The target is a bacterial DUF1841 family protein, or possibly one domain of it.

Target sequence: MIDCYDPEIAPDPEEWLALDEGSRIEQVERFHRNARIPLPKSARHMHAVIHSIVENQLAMEDQEIVRAVLQRLILEGLTRHDAVHAIGSVLTEHIYDCLHGDSHLPDWTAPYYAELQQLTAEKWRHNH

Starting binder: MTKEERLAILLALLRNPLNLSDERIEELERLAKESGQTLEEYIAEQVIAYDPPYFKKKIKRRKQ

Predicted structure:
Amino acid sequence: MIDCYDPEIAPDPEEWLALDEGSRIEQVERFHRNARIPLPKSARHMHAVIHSIVENQLAMEDQEIVRAVLQRLILEGLTRHDAVHAIGSVLTEHIYDCLHGDSHLPDWTAPYYAELQQLTAEKWRHNH
Amino acid sequence: MTKEERLAILLALLRNPLNLSDERIEELERLAKESGQTLEEYIAEQVIAYDPPYFKKKIKRRKQ
Repeated sequence: MIDCYDPEIAPDPEEWLALDEGSRIEQVERFHRNARIPLPKSARHMHAVIHSIVENQLAMEDQEIVRAVLQRLILEGLTRHDAVHAIGSVLTEHIYDCLHGDSHLPDWTAPYYAELQQLTAEKWRHNH
Repeated sequence: MTKEERLAILLALLRNPLNLSDERIEELERLAKESGQTLEEYIAEQVIAYDPPYFKKKIKRRKQ
């Protein structure tokens, strides 16, 4: 598990969070490289950072909303990798909004969870 | 809002609730410098690159 990350197999939450942050990111980068995921070289690191943040959320005890969204997307027909990616896309939207001065910044978490609950496999497949 | 205020908000977001370490943030700053960009410019470009089709539609709607 710890030496061979595969996004289709949920890592054990305790083992995942016990890893050093750099090791989590490197394992995600290694997966994308070995699976030949088509990413620009310049985008590989931050893509892995975002992906790892989503996996961290899924592993955290208090992030039941994120886990429920993941499970629903899988039940709707997404692979786990695509479901993690979809959650990451919502996360990056909120980072982008922070950079552009959205006045709703004080409560970042609530809009994030609300948008996650709007994700569907059909919307994901339509846009991709 | 000033550029410095936006940077402070971004850094606060990256640290909490995103839980990035200072070491990771320093690495992102290094990568931005290698690309000739500020951290803000680098992160904006990188988050768009995460899912370009998704962001292309979102950005168009926001710009009118």

All structures and binding outcomes here come from a model that predicts and scores interfaces, and none is a laboratory measurement.

## Variant 1

What happens when the binder takes Leu13 to Phe, Glu40 to Gln, Ala44 to Glu and Tyr50 to Phe?

Predicted affinity increases, and this variant becomes the incumbent, the design on which further substitutions are made. Phe13 trades leucine's contacts with target Ile95 and Cys98 for Leu91, His94, Thr109 and Tyr112, keeping Trp108. Where alanine only grazed target Leu99, Glu44 reaches target Tyr96 and hydrogen-bonds to His100. Gln40 and Phe50 keep their predecessors' partners, so positions 13 and 44 are plausible contributors, though neither is tested alone.

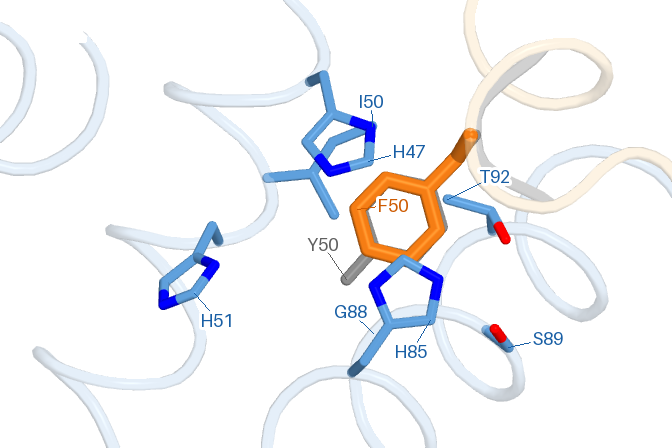
Tyr50 to Phe near target His47, Ile50, His85 and Thr92, with the old side chain gray, the new one orange and target residues blue. Dashes in these pictures mark polar contacts in a single prediction; the description keeps to bonds found in a majority of the models.

## Variant 2

How does the binder fare with Leu10 to Trp, Ile48 to Arg, Lys58 to Glu and Arg62 to Trp?

It is far inferior by the score, so the incumbent stays. Trp10 still meets target Ile95 and Leu99, Arg48 still meets target Tyr96, and position 62 has no stable partner in either design. The clearest loss is the salt bridge from binder Lys58 to target Glu93. Making helix 4 more negative probably suits this acidic patch poorly.

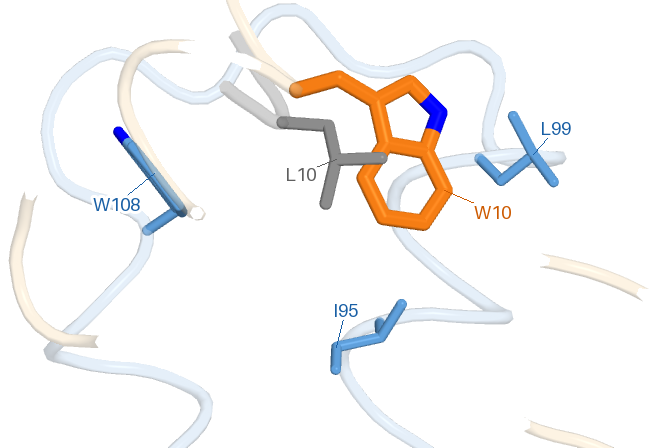
Leu10 to Trp beside target Ile95, Leu99 and Trp108.

## Variant 3

What follows from Met1 to Asn, Ser21 to Tyr, Leu31 to Asn and Glu44 to Phe?

The variant is much less likely to bind, by the model, and is dropped. It cannot be placed reliably, leaving only the old contacts as clues. Binder Ser21 and Glu44 hydrogen-bond to target Glu21 and His100 respectively, and Leu31 rests against target His45. Bulky rings may disrupt those polar pairings.

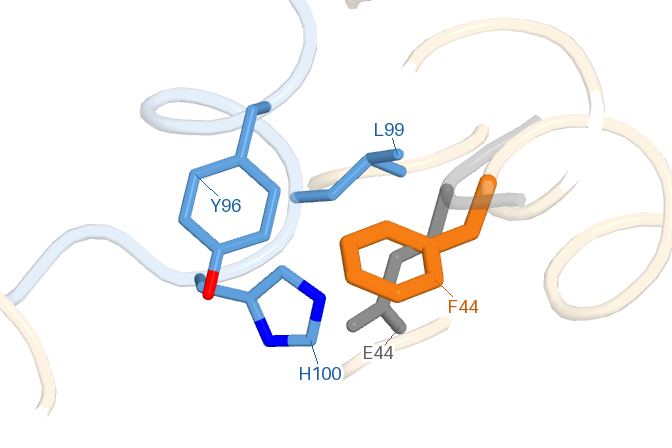
Glu44 to Phe near target Tyr96, Leu99 and His100.

## Variant 4

Do Leu10 to Gln, Asp51 to Thr, Tyr54 to Ile and Ile59 to Thr help or hurt?

They are predicted to diminish binding sharply and are not kept. No dependable arrangement emerges. In the incumbent, Leu10 covers target Ile95 and Leu99 while Ile59 meets target Tyr96, nonpolar contacts that glutamine and threonine would probably weaken. Hydrogen bonds are also at stake, from Asp51 to target Ser89 and His128 and from Tyr54 to target Glu93.

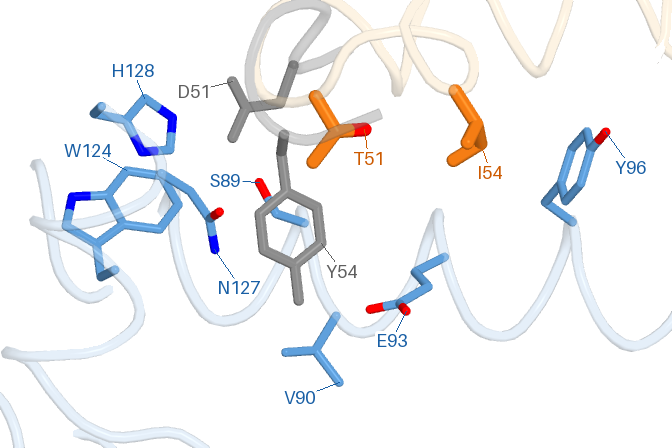
Tyr54 to Ile and Asp51 to Thr, overlaid on the earlier pose, near target Ser89, Glu93 and His128.

## Variant 5

What does Glu27 to Ile do on its own?

It is predicted to stabilize the complex and joins the incumbent. Glutamate at this helix 2 position hardly reaches target His45, whereas isoleucine settles against it. A nonpolar surface against the histidine ring may explain the gain, although contacts also rearrange along the binder's first helix.

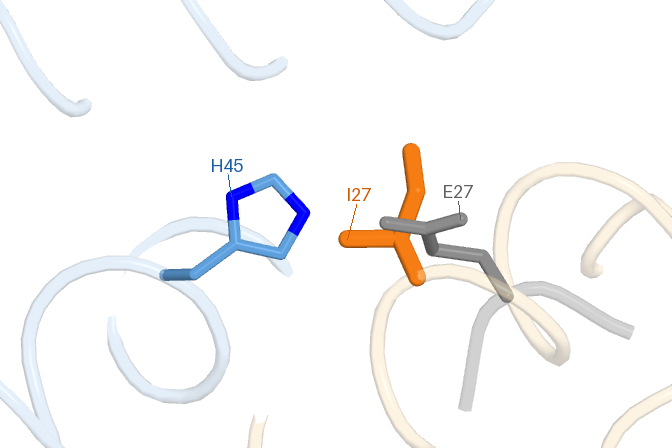
Glu27 to Ile next to target His45.

## Variant 6

And what of Tyr54 to Val alone?

Predicted affinity decreases steeply, and the incumbent keeps tyrosine. From helix 4, Tyr54 lies against target Ser89, Val90 and Trp124 and hydrogen-bonds to Glu93. Valine touches only target Glu93 and has no hydroxyl to offer. With the rest of this binder unchanged, the lost interactions apparently go uncompensated.

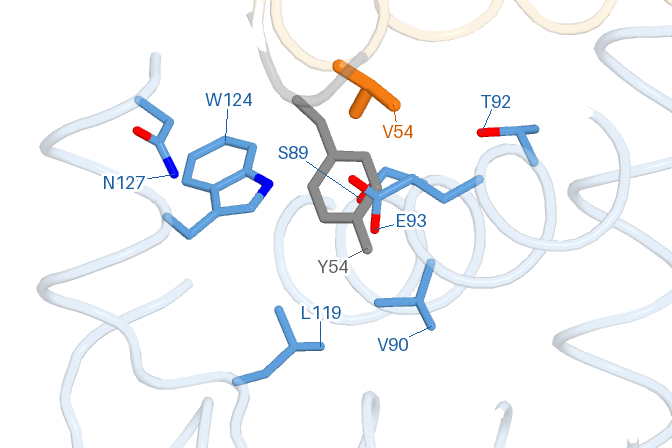
Tyr54 to Val among target Ser89, Val90, Glu93 and Trp124.

## Variant 7

Does Met1 to Gln, at the binder's tip, make a difference?

The variant is inferior by the score and is set aside. Methionine rests on target Gly101, while the more polar glutamine merely brushes target Leu105. Binder Arg6 also loses its hydrogen bond to the backbone of target Leu99, suggesting that the terminus influences how helix 1 sits.

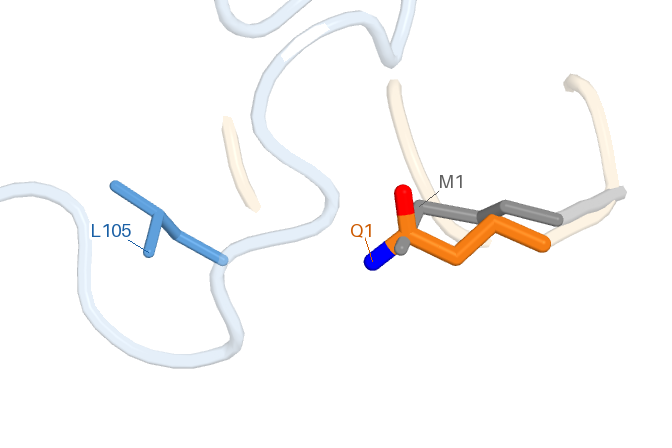
Met1 to Gln near target Leu105, with the old binder overlaid on the new pose.

## Variant 8

What is the combined effect of Ile9 to Val, Leu18 to Val, Arg24 to Met and Lys58 to Arg?

The set is predicted to destabilize the complex greatly, so the incumbent stands. Met24 stays against target Glu21 and Ile25 but lacks arginine's salt bridge to Glu21 and hydrogen bond to His45. Val18 leaves target Ile53 for Gln57 and Leu91, Val9 retains target Cys98, and Arg58 moves a salt bridge from target Glu115 to Glu93. The losses at 18 and 24 may matter most, but the whole binder shifts, blurring the cause.

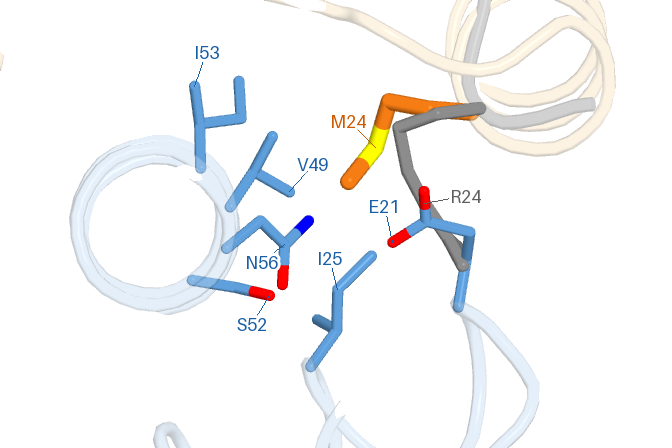
Arg24 to Met near target Glu21, Ile25 and Val49, with the old binder overlaid on the new pose.

## Variant 9

How do Arg6 to Leu, Phe13 to Leu, Leu18 to Phe and Leu31 to Ser compare with the incumbent?

This variant is far less likely to bind, by the model, and is discarded with its placement unresolved. The incumbent's Arg6 hydrogen-bonds to the backbone of target Leu99, its Leu18 fits against target Ile53 and Ile95, and its Leu31 meets target His45. Any of these could suffer. Leu13 is a weaker suspect, since it contacts the target in the starting binder.

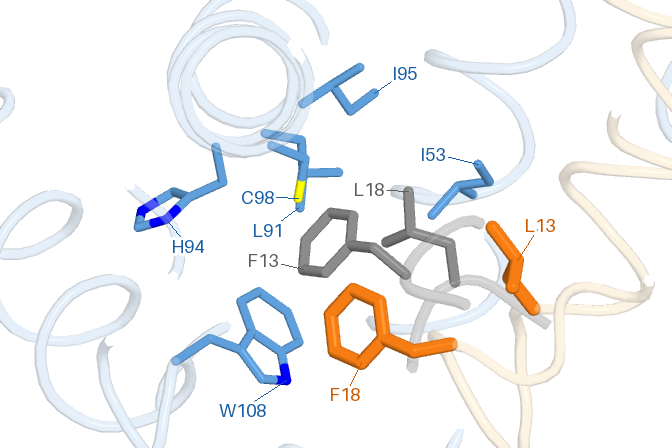
Leu18 to Phe and Phe13 to Leu, overlaid on the earlier pose, near target Ile53, Ile95 and Trp108.

## Variant 10

Where do Met1 to Leu, Leu18 to Tyr, Arg62 to Glu and Lys63 to Met lead?

Predicted affinity decreases greatly, and none is retained. Binder Arg62 forms salt bridges with target Glu93 and Asp97, whereas Glu62 brings a negative charge close to that aspartate, making repulsion a likely contributor. Meanwhile Tyr18 keeps target Ile53 but loses Ile95, Leu1 moves from target Gly101 to Ser103, and position 63 remains without a lasting partner.

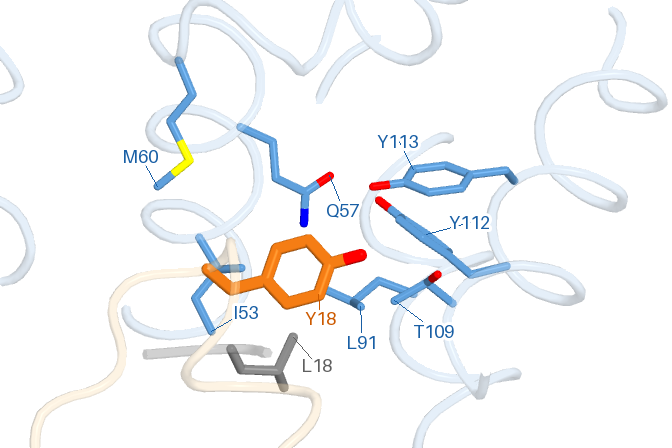
Leu18 to Tyr among target Ile53, Gln57 and Tyr112.

## Variant 11

What should one expect from Leu10 to Trp, Phe50 to Thr, Lys58 to Phe and Ile59 to Lys?

They are predicted to diminish binding severely, and the incumbent remains. The new contacts are uncertain, but binder Phe50 normally nestles among target His47, Ile50, His51, His85, Gly88, Ser89 and Thr92. Threonine is probably too small to fill that pocket. The variant also removes the charge that pairs Lys58 with target Glu115 and introduces one where Ile59 meets target Tyr96.

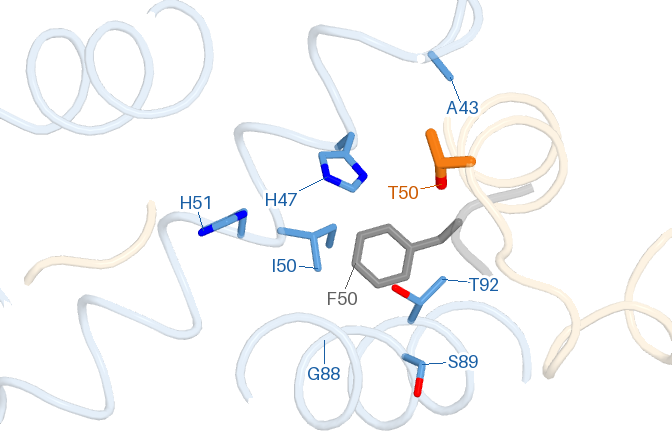
Phe50 to Thr among target His47, Ile50, Gly88 and Thr92.

## Variant 12

How does the model judge Ile43 to Arg, Phe50 to Arg, Tyr54 to Ala and Ile59 to Lys?

The result is much inferior by the score and goes no further. No trustworthy complex is modelled. Three nonpolar binder residues become charged: Ile43 against target Met46, Phe50 in its pocket, and Ile59 against target Tyr96. The cost of burying charges is a reasonable explanation, though alanine also removes the ring and hydroxyl of Tyr54.

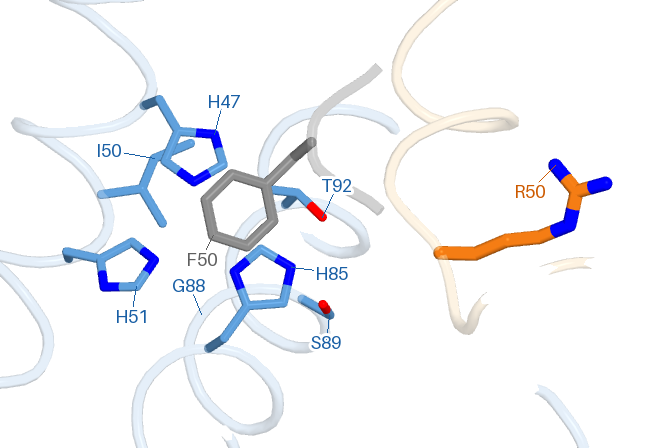
Phe50 to Arg, overlaid on the earlier pose, near target His47, Ile50, His85 and Thr92.

## Variant 13

What comes of Arg6 to Met, Val47 to Asp, Tyr54 to Lys and Phe55 to Val?

By the model, binding becomes far less likely, so the incumbent is unchanged. The variant finds no convincing position. Binder Val47 sits against target Thr92, Ile95 and Tyr96, a largely nonpolar patch where aspartate would presumably shed water for little return. Shrinking Phe55 could further uncover target Tyr96, but the four effects cannot be separated.

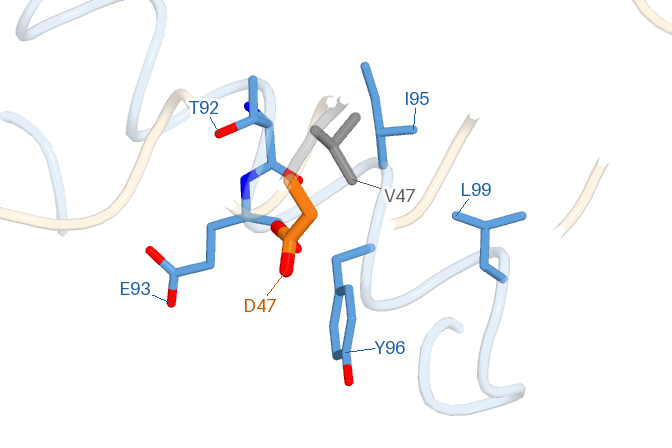
Val47 to Asp, overlaid on the earlier pose, beside target Thr92, Ile95 and Tyr96.

## Variant 14

Which way do Leu20 to His, Arg24 to Tyr, Gln46 to Val and Asp51 to His move the prediction?

They are predicted to destabilize the complex severely and are rejected. With the new geometry unclear, the old one offers several possible causes. Binder Leu20 covers target Val49 and Ile53, Gln46 meets target Ala43 and Met46, Arg24 pairs with target Glu21, and Asp51 hydrogen-bonds to target His85 and His128. The replacements remove both charges and put a polar ring at a hydrophobic contact.

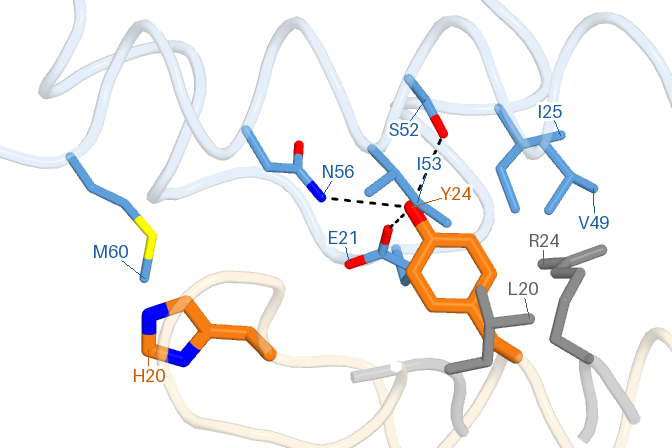
Arg24 to Tyr and Leu20 to His near target Glu21, Ile25, Val49 and Ile53.

## Variant 15

What if Ile9 to Ala, Glu29 to Lys, Tyr54 to Val and Phe55 to Met come together?

Predicted affinity is about unchanged, and the incumbent is retained. Val54 again gives up the hydrogen bond to target Glu93, but Met55 spans target Glu93 and Tyr96, where phenylalanine met only the latter. Position 9 switches from target Cys98 to Trp108, and position 29 holds no regular contact. Something offsets valine's penalty in variant 6, possibly its flexible new neighbour.

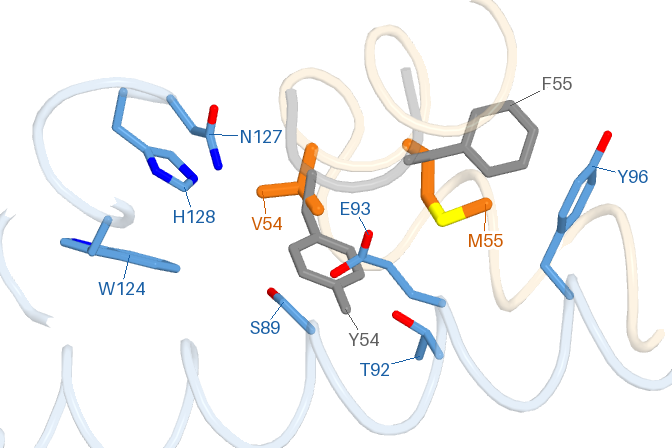
Tyr54 to Val and Phe55 to Met near target Glu93, Tyr96 and Asn127.

## Variant 16

How do Leu31 to Ala, Gln46 to Asn, Phe55 to Tyr and Arg62 to Pro perform?

By the score they are far inferior, and they are left behind. The model cannot settle on a placement. Proline removes the salt bridges from binder Arg62 to target Glu93 and Asp97 and may distort helix 4. The shorter Ala31 and Asn46 may also fall short of target His45 and Met46, while Tyr55 adds a hydroxyl to a ring that lay against target Tyr96.

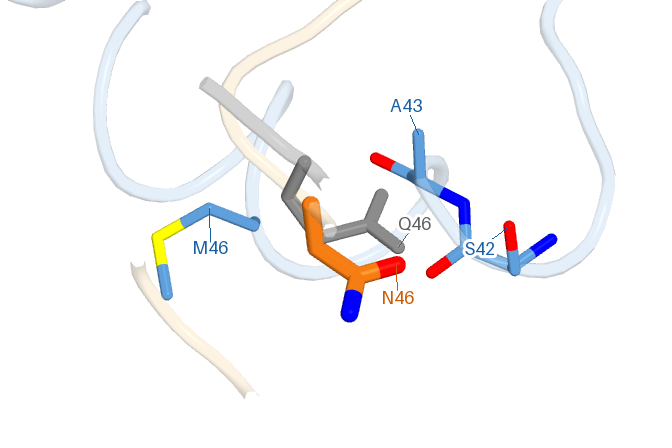
Gln46 to Asn beside target Ser42, Ala43 and Met46.

## Variant 17

What results from Asn19 to Gly, Leu39 to Phe, Tyr54 to Val and Phe55 to Met?

This combination is predicted to boost binding, and all four substitutions enter the incumbent. Val54 touches target Glu93, and Met55 again spans target Glu93 and Tyr96, supporting the idea that methionine makes valine tolerable. Binder Arg6 also gains a salt bridge to target Asp102. Gly19 only skims target Glu21 and Phe39 has no consistent target partner, so their contacts do not explain the gain. They might act through the binder's own fold.

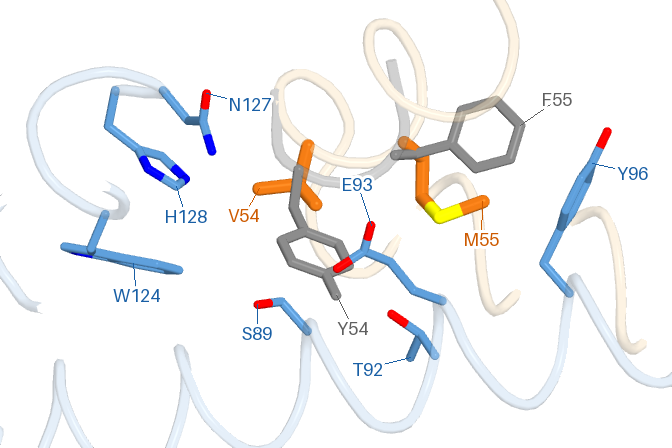
Tyr54 to Val and Phe55 to Met beside target Ser89, Glu93 and Tyr96.

## Variant 18

What does the reversal Phe50 to Tyr do?

The two designs are about level by the score, and phenylalanine stays. Tyrosine occupies nearly the same pocket, losing target His51 and hydrogen-bonding to target His85, which Phe50 already does through its backbone. The aromatic ring appears to matter more than the hydroxyl.

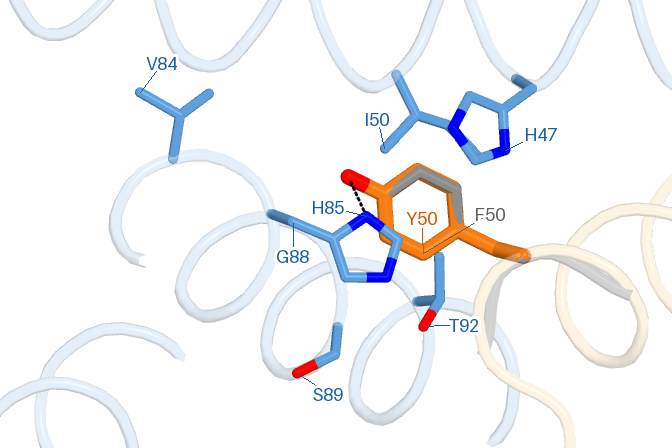
Phe50 to Tyr among target His47, Ile50, His85 and Thr92.

## Variant 19

How does the binder respond to Ile9 to Ala, Phe13 to Leu, Pro17 to Gly and Arg62 to Tyr?

It is about as likely to bind, by the model, so the incumbent holds. Ala9 and Gly17 give up packing against target Trp108 and Thr109 respectively, while Leu13 returns to target Ile95, Cys98 and Trp108. Tyr62 replaces the salt bridge to target Asp97 with hydrogen bonds to Asp97 and Asp102. Gains and losses may cancel, and position 62 can apparently manage without a positive charge.

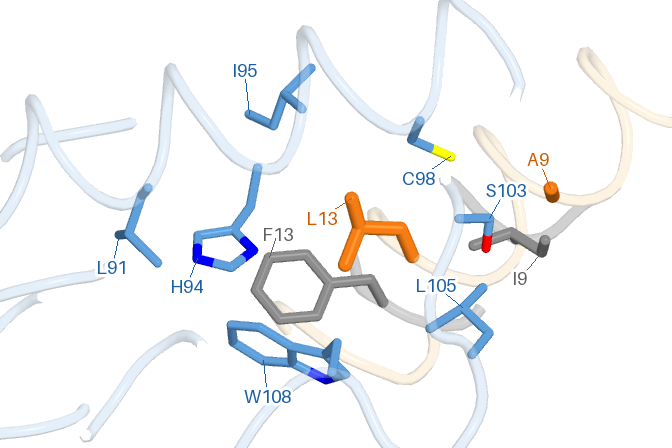
Phe13 to Leu and Ile9 to Ala near target Ile95, Cys98 and Trp108.

## What the target wants

The best design is variant 17, far superior to the start by the score and with a confidently predicted interface. It combines the substitutions of variants 1, 5 and 17.

Final binder: MTKEERLAILLAFLRNPLGLSDERIEILERLAKESGQTFQEYIEEQVIAFDPPVMKKKIKRRKQ

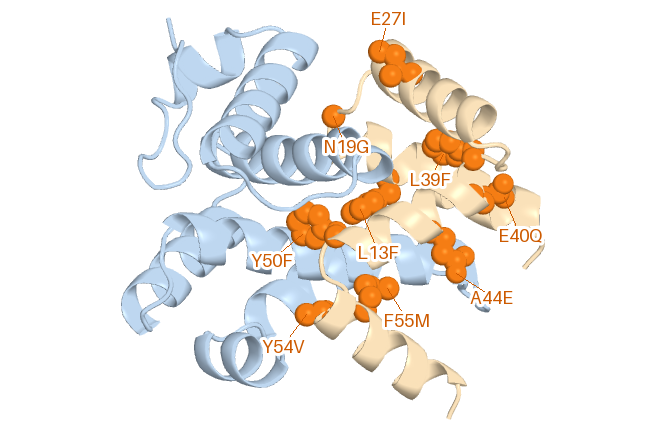
The final complex, with the target pale blue, the binder pale orange and side chains that differ from the start as orange spheres.

The predictions favor an aromatic ring, Phe or Tyr, at binder position 50, in the pocket lined by target His47, Ile50, His85 and Thr92. They also favor nonpolar binder residues at 10, 13, 47, 55 and 59, along the target helix from Leu91 to Leu99. Binder Leu18 and Leu20 cover target Ile53, and Leu31 and Ile43 cover target His45 and Met46. Isoleucine at binder position 27 is the only substitution predicted to boost binding when tested alone.

Among polar contacts, the preferred designs keep binder Ser21 and Arg24 against target Glu21, Glu44 against target His100, and Asp51 against target His85 and His128. Near target Asp97, position 62 accepts a hydrogen-bond donor, Arg or Tyr. Position 54 depends on context: valine fares poorly alone but is accommodated in both variants carrying Met55.

The predictions disfavor charges at the nonpolar positions, a small residue at 50, and acidic residues on helix 4 facing target Glu93 and Asp97. These cautions are inferences, since each rests on variants with several substitutions at once.